Mutations in an antibody Fv modelled against MafB

The target was MafB from Pseudomonadota, possibly a single domain of the protein. The site comprised a proline-rich loop and neighbouring strand and loop residues. All structures and changes in binding were computed, and none was checked by experiment.

Target sequence: MAGGNKSLKIGTQSVEKSTGRTIPNNLKEQLAMEEVKANPQGKTPARIPPMSDTKNGWLAKDGWVKRVQNINKVEIHYIENTRTGEKTDFKFKD

Starting Fv: VH: EVKLVESGGGLVKPGGSLKLSCAASGFTFSDAIMSWVRQSPEKRLEWVAEVQPDPDKKYYPDTVTGRFTISRDNAKNILYLEMSSLRSEDTAMYYCTRFEYDDDDLELLNYWGQGTLVTVSA VL: DILLTQSPASLSASVGETVTITCRASENVNIDFAWYQQKQGKSPQLLVYNAYKLAEGVPSRFSGSGSDTQFSLKINTLQPEDFGTYYCQHYYNNSQTFGGGTKLEIK

Backbone model:
């Protein structure tokens, strides 16, 4: 469906923000991402550098942490604000 | 290529002092979490010190607290371990290690040097 | 300090067998858990981190599992090069502890 979005650009109000790949390569990845978004159970591994994404405003001082969730050998990353509960920047680990 | 090269080990009497060095290359040393891990003659592994990129953030187990001091020279890419009040149970091979995640890919960066031997004996 | 109880202390097995080494933590260490192999005369080499993730270049016959307080390393189809000593490690929070080790001898 190359170019389909170019003819229907009007009215799109929610573009998911992400710093990585959001398009699944196969059905396995699609189902894994749907599960993570529906039931986020990601954990933050120790020794991850504090969040410092100033371009998007995702800073550790504001409560943002990286989460990692593995479903059926599909590793998915997202960020969570521990003060508000907001979760965003869902992406596949390549 | 990441390299960690320890030096400064040797024979020392109980109660003595020794300063170990670890020369680091192949990565941005000032951004890394650095640690010392020792291995006894009985092959037991023990972590003995850690310093974060912020050089004031240092951590030690109870077994060495007050006797060992970790430090770093970010200009020279050298990690140090100052050991004092040494005891026979401090006899071990001392390894310099890097142990942290890459922030983009979450690949664990785990590197060990070859070690330097410290022997504490009367 | 968080203690790690690693078992067994020694293990003898034939080439082609499957072996499992276990480690129990005295407190919850989340998934901040690793396994190392050490060959004689060498520094330890990382096998598994994040409880389940294989380090770069590690053969797929190795696998890690567990979380919180109970962890296992499994070696399927044991090869002659797998002999050596294995250590578990937690790196939870700002500390580290290693297990006592498991010496794996190939018959």
């Amino acid at each position: 469906m190359a170019g389909g979005n170019k003819s229907l650009k009007i009215g799109t109000q929610s573009v998911e923000k992400s710093t990585g790949r959001t398009i699944p390569n196969n059905l396995k990845e699609q189902l894994a991402m749907e599960e993570v978004k529906a039931n986020p159970q990601g954990k933050t591994p120790a020794r991850i550098p504090p969040m410092s994404d100033t371009k998007n405003g995702w800073l550790a001082k504001d409560g943002w942490v990286k989460r990692v969730q593995n479903i059926n050998k599909v590793e998915i990353h997202y960020i969570e604000n521990t003060r508000t509960g907001e979760k965003t920047d869902f992406k596949f680990k390549d | 290529e990441v390299k960690l090269v320890e030096s400064g080990g040797g024979l020392v009497k109980p109660g003595g002092s020794l300063k170990l060095s670890c020369a680091a290359s192949g990565f941005t040393f000032s951004d890394a979490i650095m640690s010392w891990v020792r291995q006894s003659p009985e092959k037991r592994l023990e972590w003995v010190a850690e310093v974060q990129p912020d050089p004031d953030k240092k951590y030690y187990p109870d077994t060495v607290t007050g006797r060992f001091t970790i430090s770093r020279d970010n200009a020279k890419n050298i990690l140090y371990l100052e050991m004092s009040s040494l005891r026979s149970e401090d006899t071990a091979m001392y390894y310099c290690t890097r142990f942290e995640y890459d922030d983009d890919d979450l690949e664990l960066l785990n590197y060990w040097g070859q070690g330097t031997l410290v022997t504490v004996s009367a | 300090d968080i203690l790690l109880t690693q078992s067994p202390a020694s293990l003898s097995a034939s080439v082609g067998e499957t072996v499992t080494i276990t480690c129990r933590a005295s407190e919850n260490v989340n998934i901040d858990f690793a396994w190392y192999q050490q060959k004689q005369g060498k520094s330890p080499q990382l096998l598994v981190y994040n409880a389940y993730k294989l380090a770069e270049g590690v053969p797929s016959r190795f696998s890690g599992s567990g979380s919180d307080t109970q962890f296992s390393l499994k070696i399927n189809t044991l090869q002659p090069e797998d002999f050596g000593t294995y250590y578990c490690q937690h790196y939870y929070n700002n500390s580290q502890t290693f297990g006592g080790g498991t010496k794996l001898e190939i018959k």

Numbering ran sequentially along each chain, and residues marked VH or VL belong to the antibody. Each design was made from, and compared with, the current lead, initially the starting Fv.

The first design was VH Glu50Gly/Asp105Asn. VH Glu50, in CDR-H2, formed a salt bridge with target Arg47, while VH Asp105, in CDR-H3, grazed target His77 and Lys93. The pair was predicted to weaken binding. No reliable pose emerged, but glycine cannot pair with arginine, which offered a likely explanation.

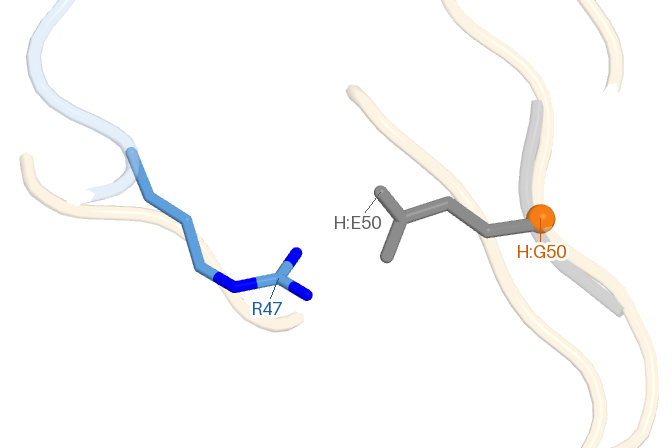
VH Glu50Gly overlaid on the earlier pose by target Arg47, with the old side chain gray, the new one orange and the target blue. Here and below, any dashes link polar atoms that lie close in one sampled model; the description keeps to bonds found in a majority of the models.

In VL Asp32Leu/Tyr52Asn, the CDR-L1 aspartate had packed against target Ala46 and hydrogen-bonded to its backbone, and the CDR-L2 tyrosine had brushed target Asn70 and Glu75. Predicted affinity decreased. The pose was uncertain, although leucine's inability to form a side-chain hydrogen bond may have contributed.

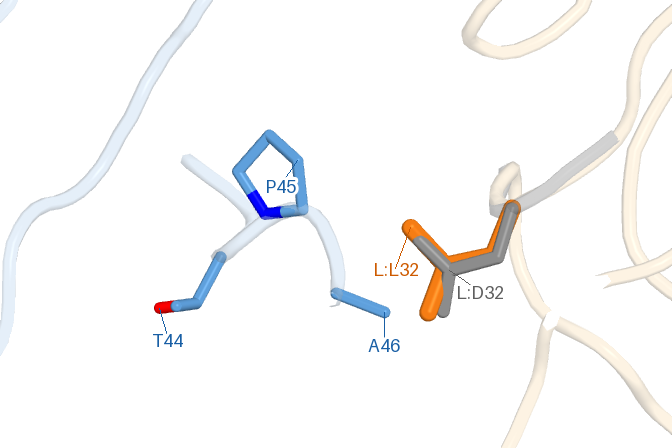
VL Asp32Leu overlaid on the earlier pose near target Thr44, Pro45 and Ala46.

VH Glu107Leu/VL Asp32Lys changed the same Ala46-binding aspartate and a CDR-H3 glutamate marginally touching target Lys93. This design was expected to reduce affinity, and it could not be placed with confidence. Removing acids and adding a lysine probably suited this basic site poorly.

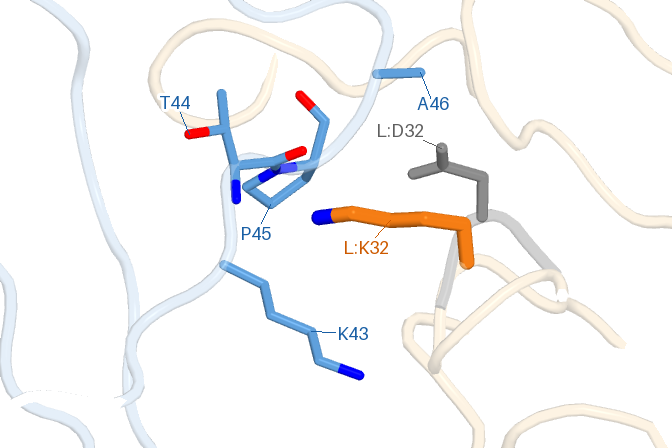
VL Asp32Lys overlaid on the earlier pose near target Lys43 through Ala46.

VH Phe99Gly/VL Asp32Asn altered that aspartate along with a CDR-H3 phenylalanine that lay against target Arg47 and made a backbone hydrogen bond to it. The mutations were expected to hurt. With no dependable pose, the loss of the ring could not be separated from the loss of the charge.

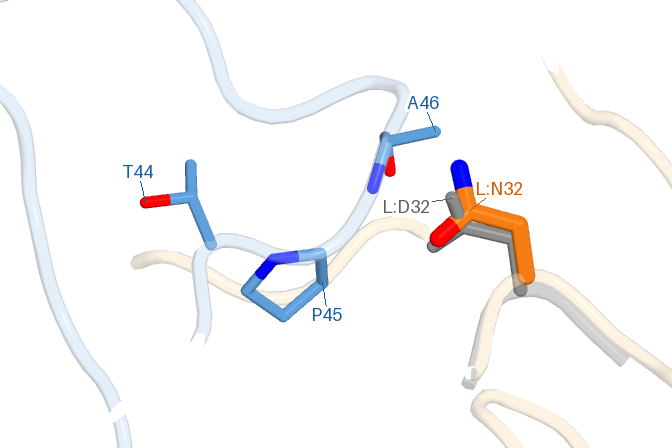
VL Asp32Asn overlaid on the earlier pose near target Thr44, Pro45 and Ala46.

The next design was VH Tyr101Asn/VL Tyr52Asn. VH Tyr101, in CDR-H3, lay along target Pro45 through Ile48 and shared a backbone-to-backbone hydrogen bond with Arg47, whereas VL Tyr52 only skimmed target Asn70 and Glu75. Predicted affinity was about the same, and the current lead stayed. The pose was unresolved, leaving this tolerance unexplained.

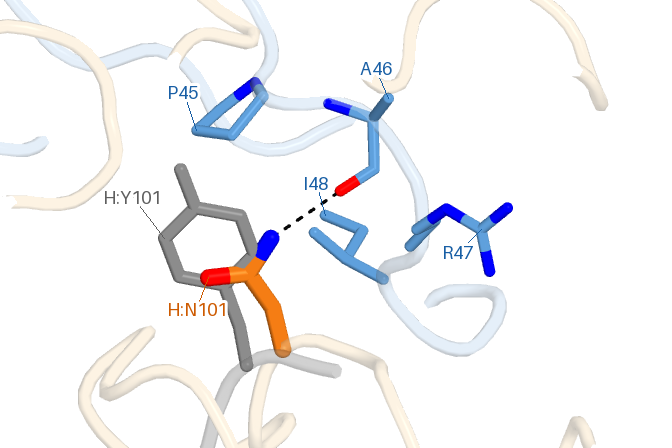
VH Tyr101Asn beside target Pro45, Ala46, Arg47 and Ile48.

VH Glu50Gln/VL Asn93Leu replaced the salt-bridge partner of target Arg47 and a CDR-L3 residue in faint contact with target Ala46. Binding was predicted to weaken, with no reliable pose. Glutamine keeps the shape of glutamate without its charge, suggesting that the charge mattered, though the leucine could also have contributed.

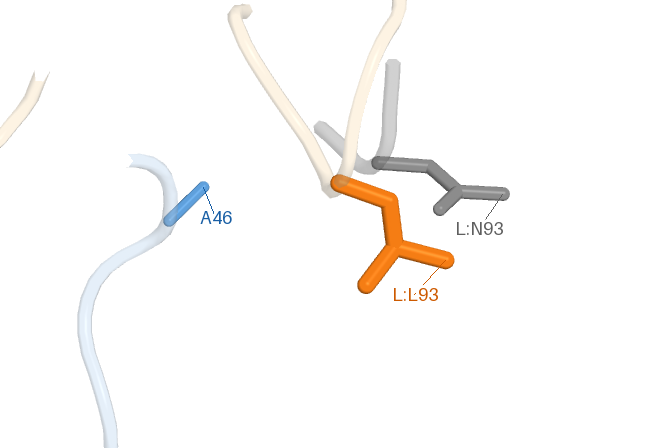
VL Asn93Leu overlaid on the earlier pose by target Ala46.

VL Tyr52Lys/Tyr91Arg exchanged the tyrosine near target Asn70 and Glu75 and a CDR-L3 tyrosine resting on target Ala46 and Arg47. The combination was expected to reduce affinity. Its pose was uncertain, but an arginine introduced beside target Arg47 might have been repelled.

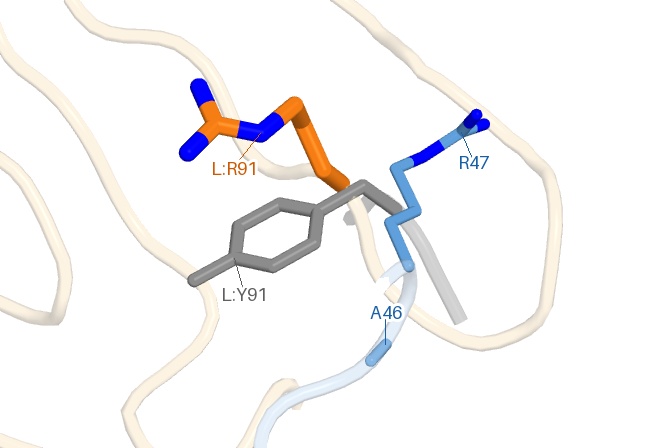
VL Tyr91Arg beside target Ala46 and Arg47.

VH Phe99Asn/Tyr101Arg replaced the CDR-H3 rings that contacted target Arg47. Predicted affinity was essentially unchanged, and the pair was not kept. Both positions retained their backbone hydrogen bonds to Arg47, and VH Arg101 also bonded to the target Ala46 backbone and packed against Ile48. VH Asp103 gained a backbone hydrogen bond to target Lys66, and VH Asp104 a salt bridge with target Lys93. These gains may have offset lost packing, including that of VL Asp32 on target Ala46.

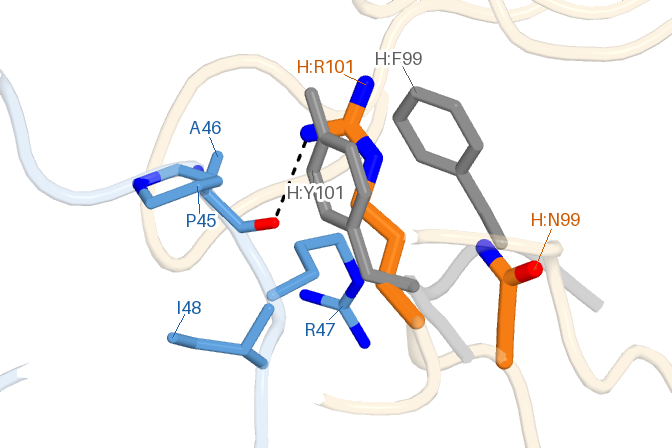
VH Phe99Asn/Tyr101Arg beside target Pro45, Ala46, Arg47 and Ile48.

In VH Asp104Glu/VL Tyr52Arg, the CDR-H3 aspartate had no persistent target contact, and the tyrosine lightly touched target Asn70 and Glu75. The design was expected to enhance affinity and became the current lead. VH Glu104 only grazed target Lys91, and VL Arg52 made no lasting contact, so neither directly explained the gain. It may have come from new packing elsewhere, of VH Ile33 and Glu100 on target Pro49 and VH Pro53 on target Pro50.

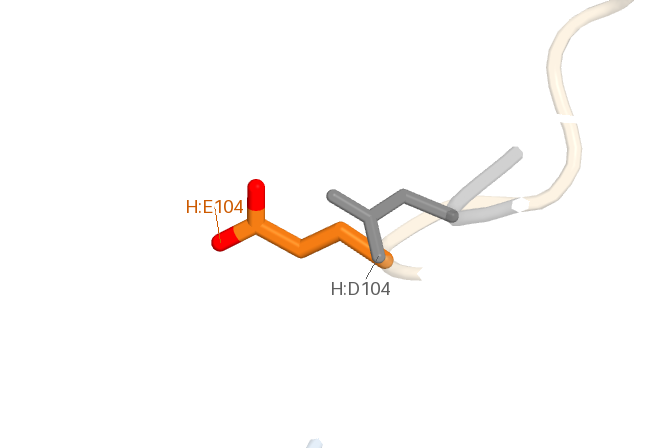
Close-up of VH Asp104Glu, with no target residue near enough to be drawn.

VH Glu50Tyr/Asp105Ser changed the glutamate paired with target Arg47 and the aspartate brushing target His77 and Lys93. Predicted affinity decreased sharply, and no credible pose was found. As with glycine and glutamine at VH position 50, the salt bridge was impossible, and the bulky ring may have added crowding.

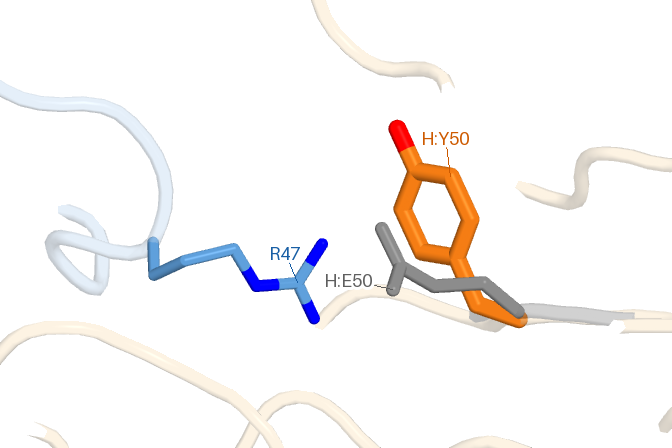
VH Glu50Tyr overlaid on the earlier pose by target Arg47.

VH Tyr101Phe/VL Lys53His altered the tyrosine along target Pro45 through Ile48 and a CDR-L2 lysine salt-bridged to target Glu75. The pair was predicted to weaken binding. The pose was unreliable, so the cost could not be assigned to the missing hydroxyl or to the histidine.

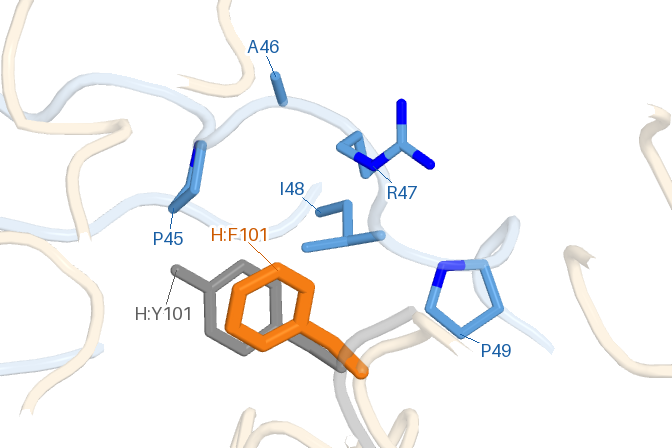
VH Tyr101Phe beside target Pro45 through Pro49.

VH Pro53Trp/Tyr101Ile replaced that tyrosine and the CDR-H2 proline resting on target Pro50. These mutations were expected to hurt, and the pose remained undetermined. Tryptophan may have been too large for the proline's place, or the branched isoleucine may have fitted the target loop poorly.

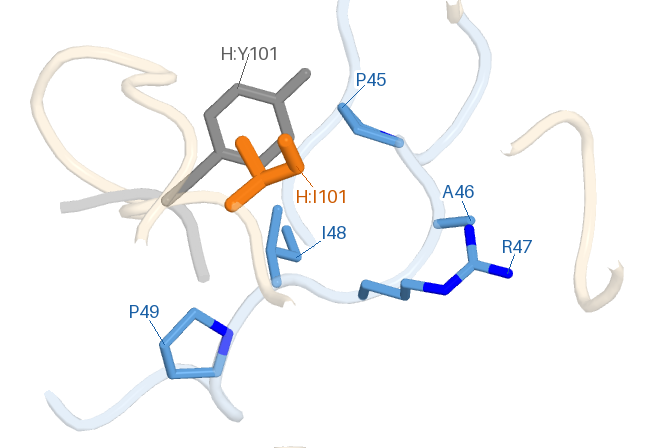
VH Tyr101Ile beside target Pro45 through Pro49.

VL Ile31Phe/Arg52Trp changed CDR-L1 and CDR-L2 residues that had no persistent target contact in the current lead. The design was predicted to strengthen binding greatly and became the current lead. The pose shifted, with VL Phe31 packing against target Lys43, Pro45 and Val68. VL Trp52 covered target Val68, Asn70 and Glu75 and hydrogen-bonded to Glu75. The rings probably buried exposed surface together, with the indole also supplying a donor for the acid.

VL Asn30, Asp32 and Tyr91 gained hydrogen bonds to target Lys43, Ala46 and Arg47, respectively. Meanwhile, VH Ile33 and Pro53 left target Pro49 and Pro50, and VH Phe99 lost its backbone bond to target Arg47.

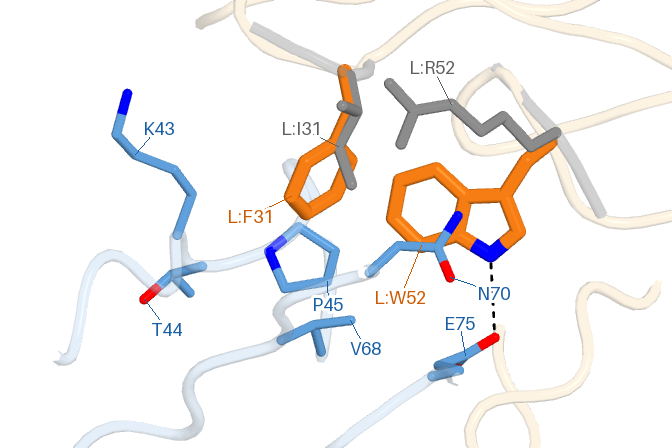
VL Ile31Phe/Arg52Trp, with the old binder overlaid on the new pose, near target Lys43, Pro45, Val68, Asn70 and Glu75.

In VH Tyr101His/Leu106Trp, the tyrosine had packed against target Arg47, Ile48 and Pro49, and the CDR-H3 leucine against target Ile48 and Lys66. Predicted affinity decreased. VH His101 hydrogen-bonded to the target backbone at Ala46 and Arg47, and VH Trp106 extended its packing to target Pro45, Val68 and His77. However, VH Glu107 lost a salt bridge with target Lys93, and VL Tyr91 its backbone bond to target Arg47. The contacts did not clearly account for the decline.

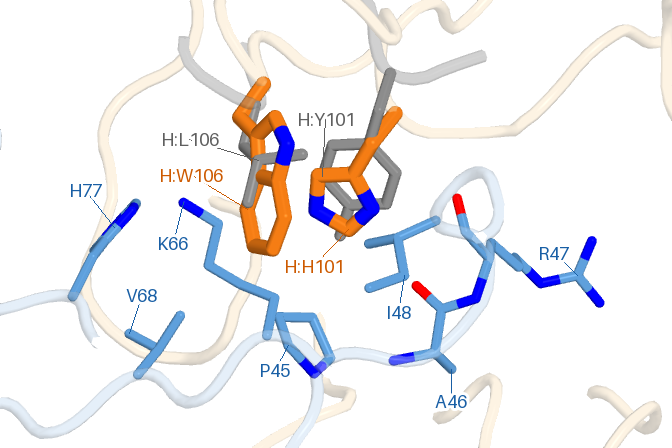
VH Tyr101His/Leu106Trp near target Pro45 through Ile48, Lys66, Val68 and His77.

VH Leu106Thr/VL Lys53Asn changed the leucine on target Ile48 and Lys66, and the lysine that paired with target Glu75 while lying near target Lys93. The mutations were expected to help and were carried into the current lead. VL Asn53 hydrogen-bonded to Glu75, and VH Thr106 made a backbone hydrogen bond to Lys93. Asparagine plausibly satisfied the acid while removing repulsion between the lysines, although its effect was not isolated.

VH Phe99 regained its bond to target Arg47, and VH Asp105 and Leu108 packed against target Pro49 and Arg47, respectively. The VH Glu107 salt bridge, the VL Tyr91 backbone bond and VL Trp52 packing on target Val68 were lost.

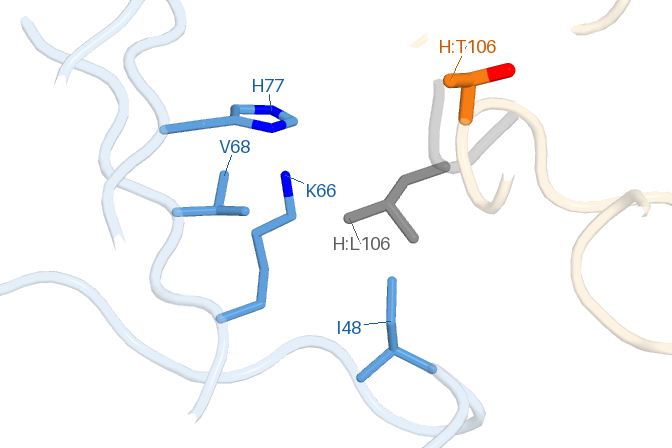
VH Leu106Thr near target Ile48, Lys66, Val68 and His77.

VL Phe31Leu/Tyr49Asn replaced the ring on target Lys43, Pro45 and Val68 and a framework tyrosine grazing target Lys93. The design was expected to reduce affinity substantially. VL Leu31 merely brushed target Asn70, and VL Asn49 made no lasting contact. VL Trp52 moved from target Glu75 to Lys73, and the VH Thr106 bond to target Lys93 gave way to one from VL Asn53. Leucine, like the original isoleucine, probably covered this patch less well than phenylalanine, though the framework mutation may have shared the cost.

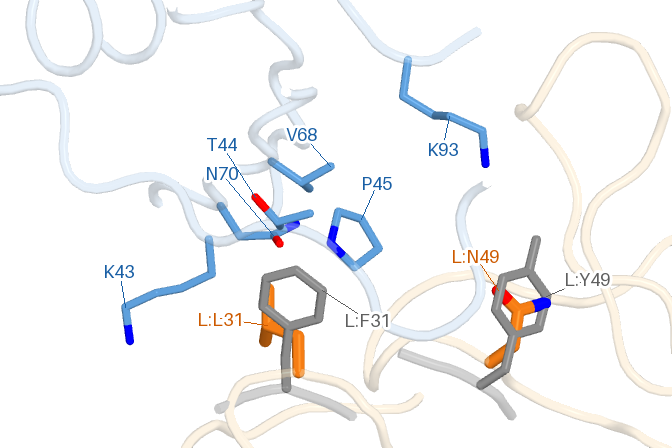
VL Phe31Leu/Tyr49Asn near target Lys43, Pro45, Val68, Asn70 and Lys93.

The best design overall carried VH Asp104Glu/Leu106Thr and VL Ile31Phe/Tyr52Trp/Lys53Asn. Its interface was modelled with confidence, and its predicted affinity was far above that of the starting Fv.

Final Fv: VH: EVKLVESGGGLVKPGGSLKLSCAASGFTFSDAIMSWVRQSPEKRLEWVAEVQPDPDKKYYPDTVTGRFTISRDNAKNILYLEMSSLRSEDTAMYYCTRFEYDDEDTELLNYWGQGTLVTVSA VL: DILLTQSPASLSASVGETVTITCRASENVNFDFAWYQQKQGKSPQLLVYNAWNLAEGVPSRFSGSGSDTQFSLKINTLQPEDFGTYYCQHYYNNSQTFGGGTKLEIK

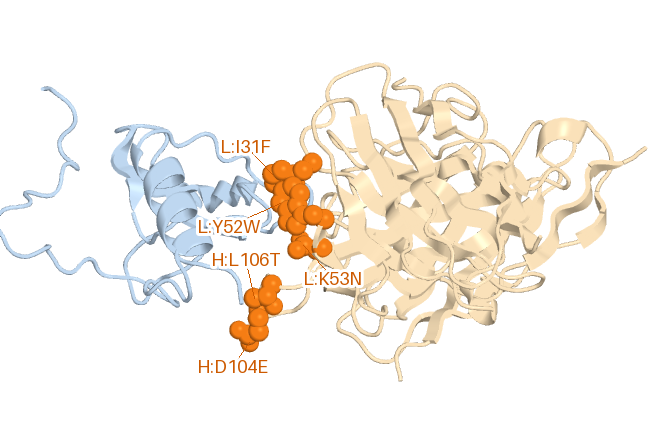
The final complex, with the target pale blue, the Fv pale orange and side chains differing from the start as orange spheres.

Because mutations were made in pairs, preferences at individual positions remained inferences. The predictions favored an acid at VH 50 to pair with target Arg47, with VH Ile33, Phe99, Tyr101 and Leu108 packed around that arginine. Some polar replacements at VH 99 and 101 were tolerated, but none brought a gain. Target Ala46 was best served by VL Asp32 bonding to its backbone, with VL Tyr91 alongside.

The models also favored an aromatic ring at VL 31 over target Lys43, Pro45 and Val68, and tryptophan at VL 52 against target Asn70 and Glu75. A neutral hydrogen-bond donor at VL 53 suited the position between target Glu75 and Lys93, together with a small polar residue at VH 106. They argued against replacing VH Glu50 or VL Asp32, placing arginine at VL 91, shrinking VL Phe31, or adding bulk at VH 53 or 106.